Mutational analysis of a minibinder for a Mur ligase domain protein

The target was a Mur ligase C-terminal domain-containing protein from a Deltaproteobacteria bacterium.

Target sequence: MHWACSSWRPRSESGGRKGRRQSRSSVGEPHGVVVIDDFAHHPTAVAGTLAALRLRYPERRLRAVFEPRSNTSRRRVFQEDFCRALASADDVVLAEPFTKASDPIPAEERLDPEQIVAELVRRGVPARLMPGAPAIRDYLVESARSGDVIAVMSNGAFGGLPALVAEALGARPPDG

Starting binder sequence: DDEDSEEQIELFLEILKLLRELGVKREDYTIYGKKKGNKRHFGIDFKTYPPSDHPFTKENMKEIIKKLKKKLQ

Co-folded model of the target and the binder:
């Protein structure tokens, strides 16, 4: 997947080529909404991404969209760390990962996304658990406000969600 | 107020557990919660839901739980 170059550049001011590690990339700003595609999937990385965006956009609503995809991000032991990291956003959309029949993680040791939603709400952060990228796209487009920063965080393509949201927001008619 | 909040969370999680036991597929609904003032509101939106949110109060969650448990019998 390729899209617009981010404003983030580690040390390469000479060639304009960004590195192949974690990247924070802007997809676009349709209707004054910033959409960020980020490869964060560990609680420390999620916290770092949200902290950086809060510093860059201190007055904007920061919306975190997270896909728990890796074996690490699907474990219960990291659940509280994810709650703390995600709680720095103004609201959270959590994707339901697909269940694997032969998942090596025992069921009682798996991250429970329903409990993450409940815990975020207990902390005062609005939260939503949704089945996947198409539902999340539709929700983000319906609920977006001018000035929003949407951080889409996954260690994969997230079904192409960052581009889908940017395209759908660009096609949305102006409010009457 | 904090005690009421914790009960609301427990009731909501029980509803979700009962939906799973009834075989409702996770792909057919979303869950959400938010804080409005000093109150927490939880809700479930099904794929064919009406346009407005249906936040659960503590009272209606207890009623919902009773109805769901009857369906499991």
């Amino acid at each position: 997947m390729h899209w617009a170059c981010s404003s983030w550049r580690p040390r390469s001011e000479s060639g304009g080529r960004k590195g192949r590690r974690q990247s924070r990339s802007s997809v676009g700003e349709p209707h004054g909404v910033v959409v960020i595609d980020d490869f964060a999937h560990h609680p420390t990385a999620v916290a770092g991404t949200l902290a950086a965006l809060r510093l860059r956009y201190p007055e904007r609503r920061l919306r975190a969209v997270f896909e728990p995809r890796s074996n690490t991000s699907r474990r219960r032991v990291f659940q509280e760390d994810f709650c703390r990291a995600l709680a720095s956003a103004d609201d959270v959309v959590l994707a339901e990962p697909f269940t694997k029949a032969s998942d090596p993680i025992p069921a009682e040791e798996r991250l429970d996304p329903e409990q993450i939603v409940a815990e975020l709400v207990r902390r005062g952060v609005p939260a939503r658990l949704m089945p996947g990228a198409p539902a999340i796209r539709d929700y983000l487009v319906e609920s977006a406000r001018s000035g929003d920063v949407i951080a889409v965080m996954s260690n994969g393509a997230f079904g192409g969600l960052p581009a889908l949201v940017a395209e759908a927001l660009g096609a949305r008619p102006p409010d009457g | 107020d904090d005690e009421d909040s914790e009960e609301q969370i427990e009731l909501f999680l029980e509803i979700l557990k009962l939906l799973r036991e009834l075989g409702v597929k996770r792909e057919d609904y979303t869950i959400y919660g938010k804080k409005k003032g000093n109150k927490r509101h939880f809700g479930i939106d099904f794929k064919t839901y009406p346009p407005s949110d249906h936040p659960f109060t503590k009272e209606n969650m207890k009623e919902i739980i009773k109805k769901l448990k009857k369906k499991l019998q």

All structures and effects on binding described here came from computation, not from experiment.

The first variant carried G33D. Gly33, in the binder's first strand, formed a backbone hydrogen bond with target Ala127. Due to G33D, the interaction was predicted to be undermined. The variant could not be placed on the target with confidence. Glycine has no side chain, and an aspartate probably crowded the paired strands while bringing a charge near nonpolar target residues. The starting design remained the baseline.

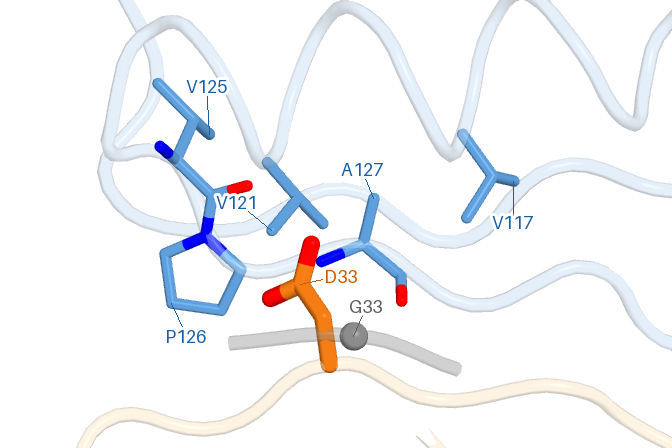
G33D is laid onto the baseline's pose near target Val117, Val121 and Ala127, with the old residue in gray, the new one in orange and the target in blue. Only one of the repeated predictions is pictured each time, with dashes for its possible hydrogen bonds; a bond that most other predictions lack is treated as absent in the text.

In L13P+R20M+F42Y, two mutations fell in the binder's first helix, where Leu13 lay against target Glu114 and Ala118 and Arg20 formed a salt bridge with Glu114. Binder Phe42, in the second strand, rested on target Val121. This variant's affinity was estimated to be lower than the baseline's, and no reliable complex emerged. Proline disrupts helices, methionine cannot form a salt bridge, and tyrosine adds a hydroxyl to a nonpolar contact. Any of these could have been responsible, and none was kept.

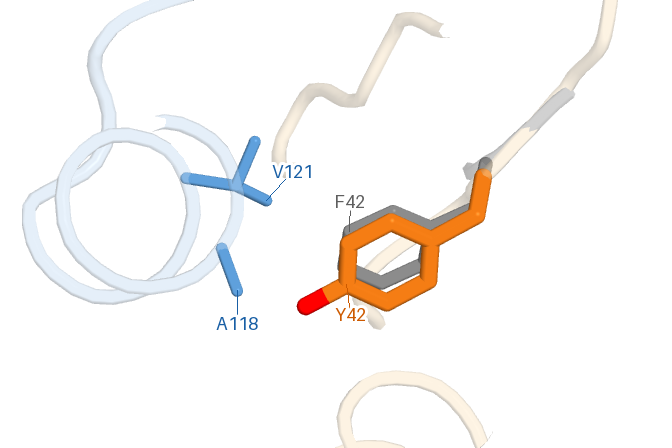
F42Y is shown with target Ala118 and Val121.

Y29I altered the binder's first strand, where Tyr29 only grazed target Glu114 and Pro131. With this mutation, the binder ended up binding better in the model. Ile29 made only glancing contact with target Leu129 and Pro131, while neighboring binder Thr30 gained a contact with target Arg128. Such light contacts hardly explained the gain, although isoleucine, which is branched at its beta carbon, may have steadied the strand. Y29I became the baseline.

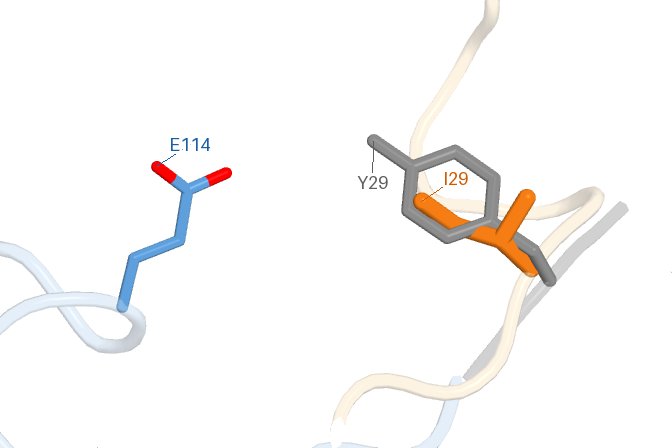
Y29I is shown with target Glu114.

The next variant was L16H+G33F+R40D. Binder Leu16, in the first helix, touched target Glu114, and Gly33 paired with target Ala127. Binder Arg40, in the second strand, lay against target Val121 and Arg122 and hydrogen-bonded to the Val121 backbone. According to the structural model, the combination greatly decreased binding, leaving no dependable bound arrangement. A bulky ring in place of glycine was a plausible cause, given the result with G33D, but the other mutations could also have contributed. The baseline was unchanged.

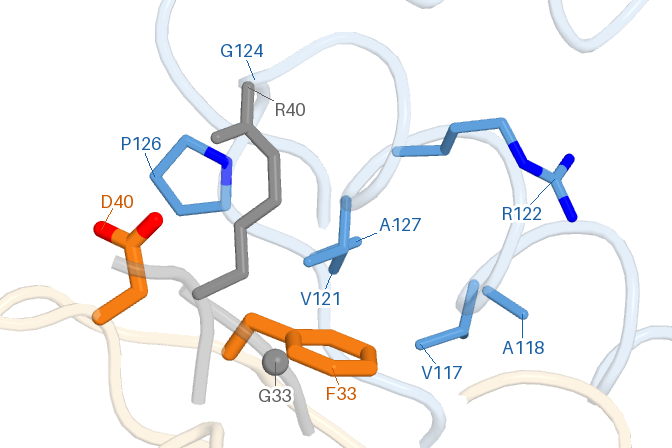
G33F and R40D are laid onto the baseline's pose near target Val121, Arg122 and Ala127.

T30S removed a methyl group from binder Thr30, a first-strand residue touching target Arg128 and Met130. The predicted interaction was essentially undisturbed. Ser30 kept only the Met130 contact, the binder shifted on the target, and binder Asp45 formed a salt bridge with Arg128. Either the methyl group contributed little or the salt bridge made up for its loss. The baseline retained threonine.

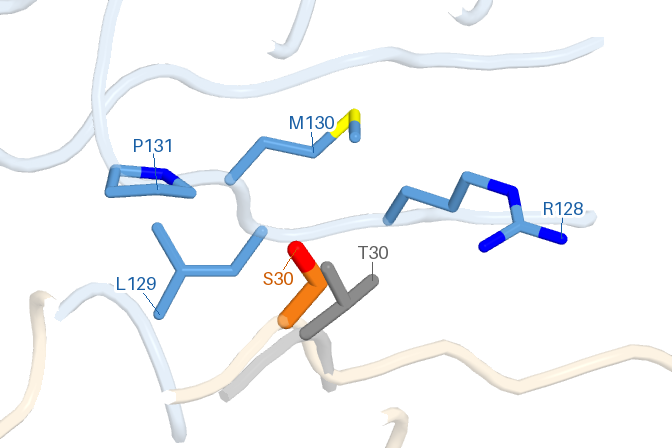
T30S is shown beside target Arg128, Leu129, Met130 and Pro131.

E6D+T30A+F42Y changed three contact residues of the binder. Glu6, in the first helix, formed a salt bridge with target Arg122, Thr30 touched target Arg128 and Met130, and Phe42 rested on target Val121. The variant's affinity was estimated to fall below the baseline's, and its position on the target was uncertain. Aspartate has a shorter reach than glutamate, and alanine favors strands less than threonine does. F42Y had now appeared in two unfavorable combinations, which cast suspicion on the hydroxyl without isolating it. The variant was discarded.

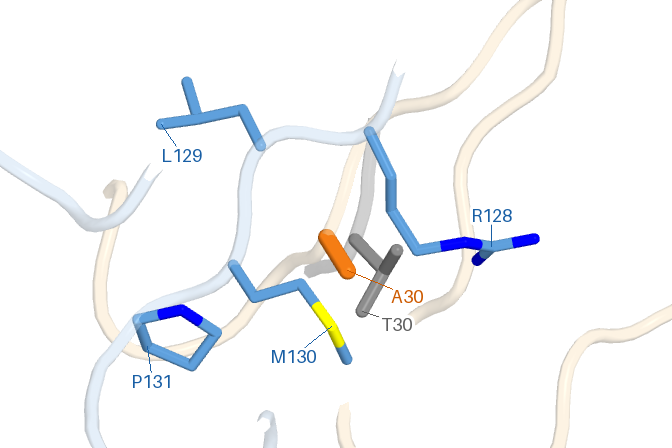
T30A is shown with the target segment from Arg128 to Pro131.

I31T affected the middle of the binder's first strand. Ile31 packed against target Glu114 and Leu129, and its backbone hydrogen-bonded to that of Leu129. With threonine here, the binder ended up binding far worse in the prediction, and no convincing complex was found. Threonine is also beta-branched and can make the same backbone bond, but it is smaller and polar. The strand pairing therefore seemed to depend on hydrophobic packing by this side chain. Ile31 stayed.

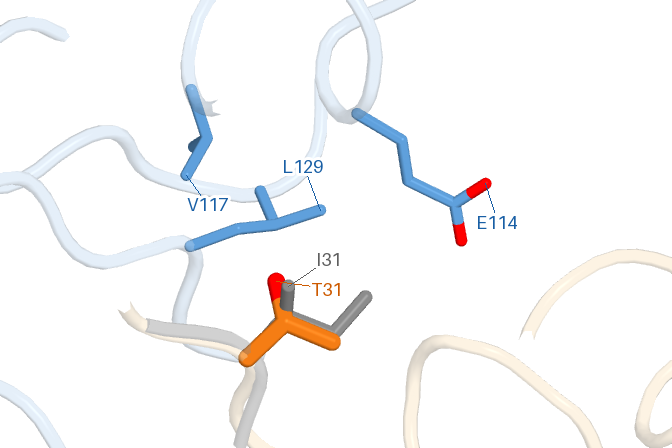
I31T is shown among target Glu114, Val117 and Leu129.

In L13K+E27I+F42H, the binder residues replaced were Leu13, which lay against target Glu114, Gln115 and Ala118, the loop residue Glu27, which brushed target Pro131, and Phe42, which covered target Val121. According to the structural model, these mutations sharply decreased binding, and the binder had no well-defined placement. Lysine and histidine probably suited the nonpolar surface of the target helix poorly, although the individual effects could not be separated. None was carried forward.

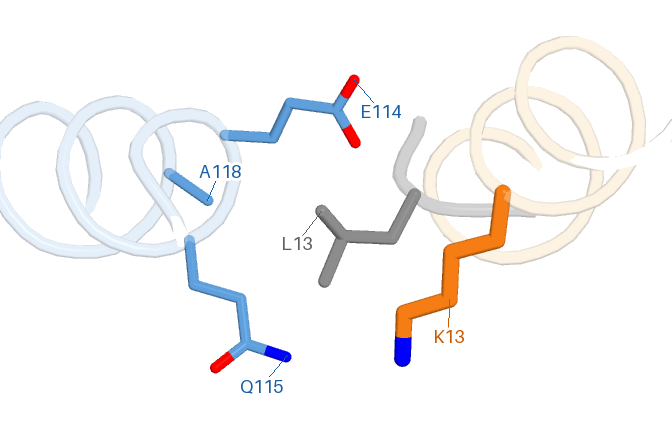
L13K is laid onto the baseline's pose beside target Glu114, Gln115 and Ala118.

T48A lay in a binder loop, where Thr48 had no consistent contact with the target. The modelled interaction was undisturbed. Ala48 also made no lasting contact, so this side chain appeared to matter little to the interface. The baseline stood.

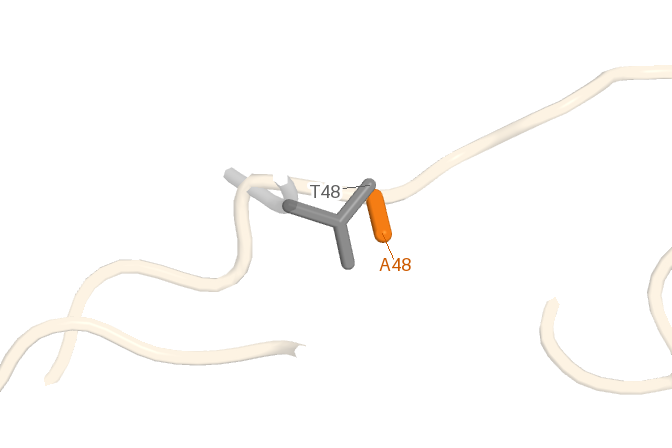
T48A is shown with no target residue close enough to be drawn.

K34Y replaced binder Lys34, a first-strand residue that rested on target Pro126. The K34Y variant's affinity was estimated to be higher than that of the baseline. Tyr34 kept the Pro126 contact, binder Ile9 gained one with target Ala118, and binder Thr30 lost its contact with target Arg128. Aromatic rings stack well against proline, so tyrosine likely offered a better surface than the flexible lysine chain. K34Y joined Y29I in the baseline.

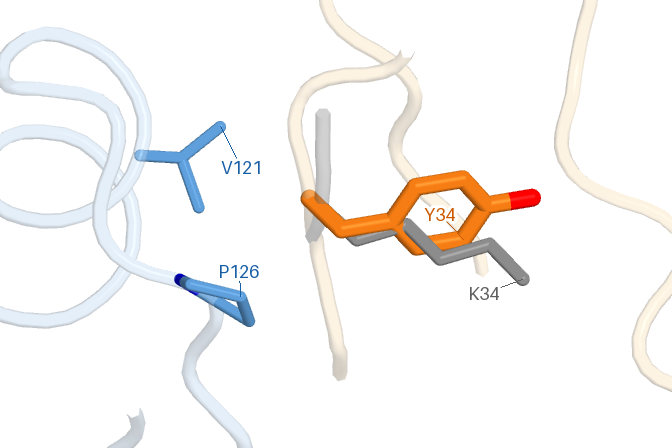
K34Y is shown with target Val121 and Pro126.

E27W+I29Y+T30L altered the start of the binder's first strand and the loop before it. Glu27 skimmed target Pro131, Ile29 lightly touched target Leu129 and Pro131, and Thr30 lay against target Met130. The binder ended up with much poorer predicted binding and could not be positioned reliably. Restoring Tyr29 presumably gave up the earlier gain, and the larger residues at 27 and 30 may have crowded the end of the paired strands. The variant was set aside.

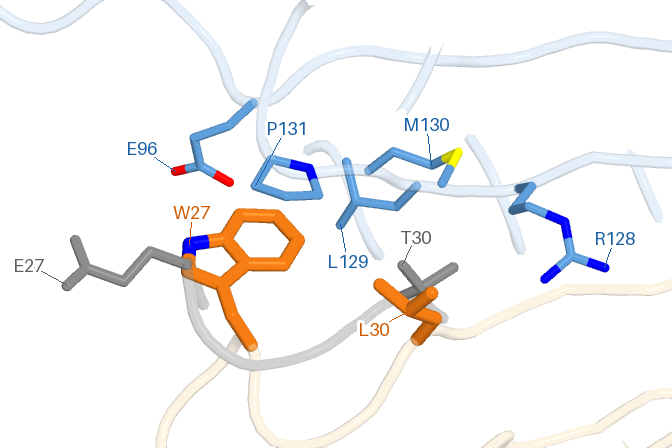
T30L and E27W are shown near target Glu96, Met130 and Pro131.

I9E placed a charge in the binder's first helix, where Ile9 touched target Ala118 and Arg122. According to the structural model, I9E left binding about the same. Glu9 kept the Ala118 contact and formed a salt bridge with Arg122, but binder Glu6 lost its own bridge to that arginine. Binder Leu13 lost contact with target Glu114, and binder Arg40 lost its hydrogen bond to the target Val121 backbone and sat near the like-charged Arg122. The new salt bridge apparently replaced existing interactions instead of adding to them. Ile9 was retained.

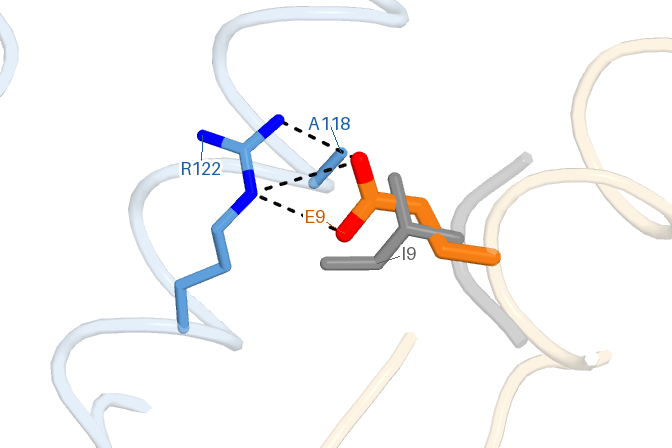
I9E is shown with target Ala118 and Arg122.

G33D was then made in the baseline containing Y29I and K34Y, where binder Gly33 still shared a backbone hydrogen bond with target Ala127. Due to this mutation, the predicted interaction was severely undermined, and again no trustworthy complex resulted. The improvements elsewhere in the strand did not compensate, supporting the inference that this site had little room for a side chain. Glycine stayed.

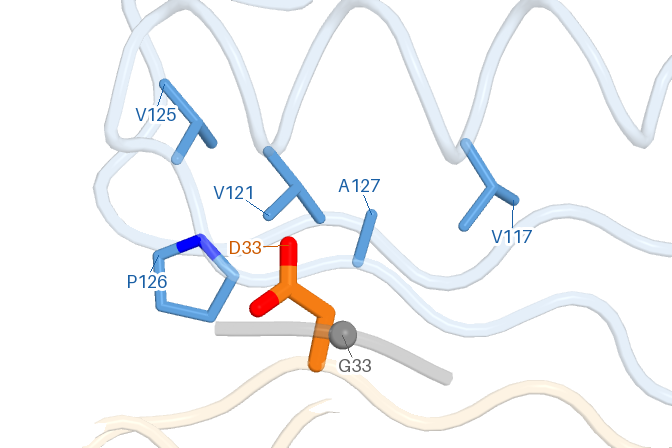
G33D is laid onto the updated baseline's pose near target Val121, Pro126 and Ala127.

L16V+T30S+R40E involved binder Leu16, which touched target Glu114, Thr30, which touched target Met130, and Arg40, which packed against target Val121 and Arg122 and hydrogen-bonded to their backbones. This variant's affinity was estimated to exceed the baseline's. Val16 and Ser30 preserved the old contacts, whereas Glu40 kept only the packing on Val121. Elsewhere in the binder, Leu13 gained contact with target Ala118, Arg20 formed a salt bridge with target Glu96, and Lys35 hydrogen-bonded to the backbone of target Arg122. Binder Glu6 lost its bridge to Arg122, and binder Arg26 lost packing against target Glu114 and Leu129. Removing a positive charge near Arg122 may have helped, and T30S alone had been neutral in an earlier baseline, but no single mutation could be credited. All three entered the baseline.

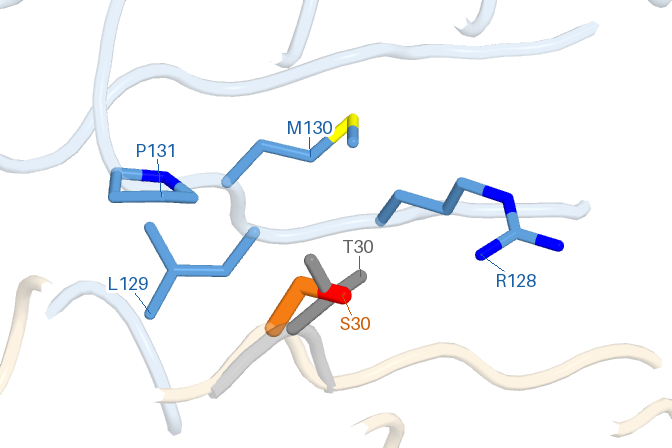
T30S is shown alongside target Arg128, Leu129, Met130 and Pro131.

E40V replaced binder Glu40, which rested on target Val121. With valine, the binder ended up binding worse in the model. Val40 still touched Val121, binder Glu6 regained its salt bridge with target Arg122, and binder Tyr49 reached target Pro134. However, binder Ile31 lost contact with target Val117, and the bridge from binder Asp45 to target Arg128 disappeared. Glutamate's length or its charge near Arg122 may have helped seat the binder. Since aspartate here had been part of a very unfavorable combination, negative charge alone was no guarantee. Glu40 was kept.

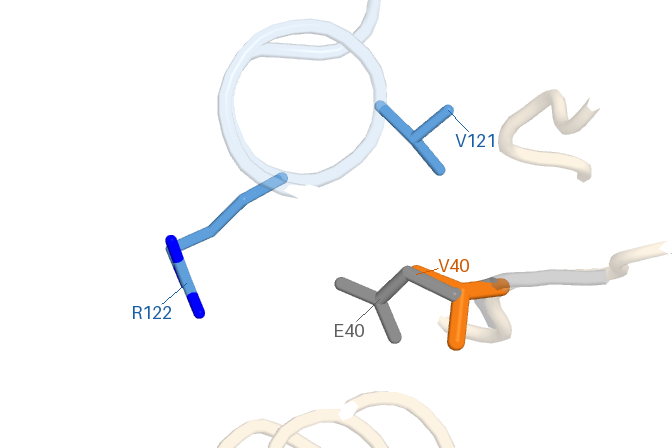
E40V is shown with target Val121 and Arg122.

The best design thus carried L16V+Y29I+T30S+K34Y+R40E. Its interface was modelled with confidence, and it was predicted to bind far better than the starting design.

Final binder sequence: DDEDSEEQIELFLEIVKLLRELGVKREDISIYGYKKGNKEHFGIDFKTYPPSDHPFTKENMKEIIKKLKKKLQ

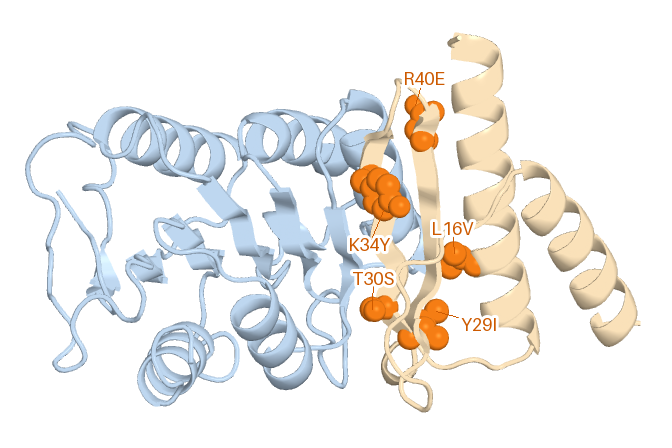
The final complex is shown with the target in pale blue, the binder in pale orange and the side chains that differ from the start as orange spheres.

For this target, the predictions favored a binder strand that paired with the backbones of target Ala127 and Leu129. Within that strand, single mutations gave the clearest preferences: hydrophobic isoleucine at 31 against target Val117 and Leu129, glycine at 33, tyrosine over lysine at 34 against target Pro126, and isoleucine over tyrosine at 29. Position 30 accepted threonine or serine beside target Met130.

The favored design also covered the target helix from Glu114 to Arg122 with binder Ile9, Leu13, Val16 and Phe42, although position 9 tolerated glutamate. At binder position 40, glutamate was preferred to valine. Complementary charges completed the interface, with binder Arg20 and Arg26 facing target Glu96 and Glu114, and binder Asp45 facing target Arg128. The predictions argued most directly against a polar residue at binder position 31 or an aspartate at 33. On the weaker evidence of combined mutations, they also discouraged proline or lysine at 13, more polar rings at 42 and added bulk at 27, 30 and 33.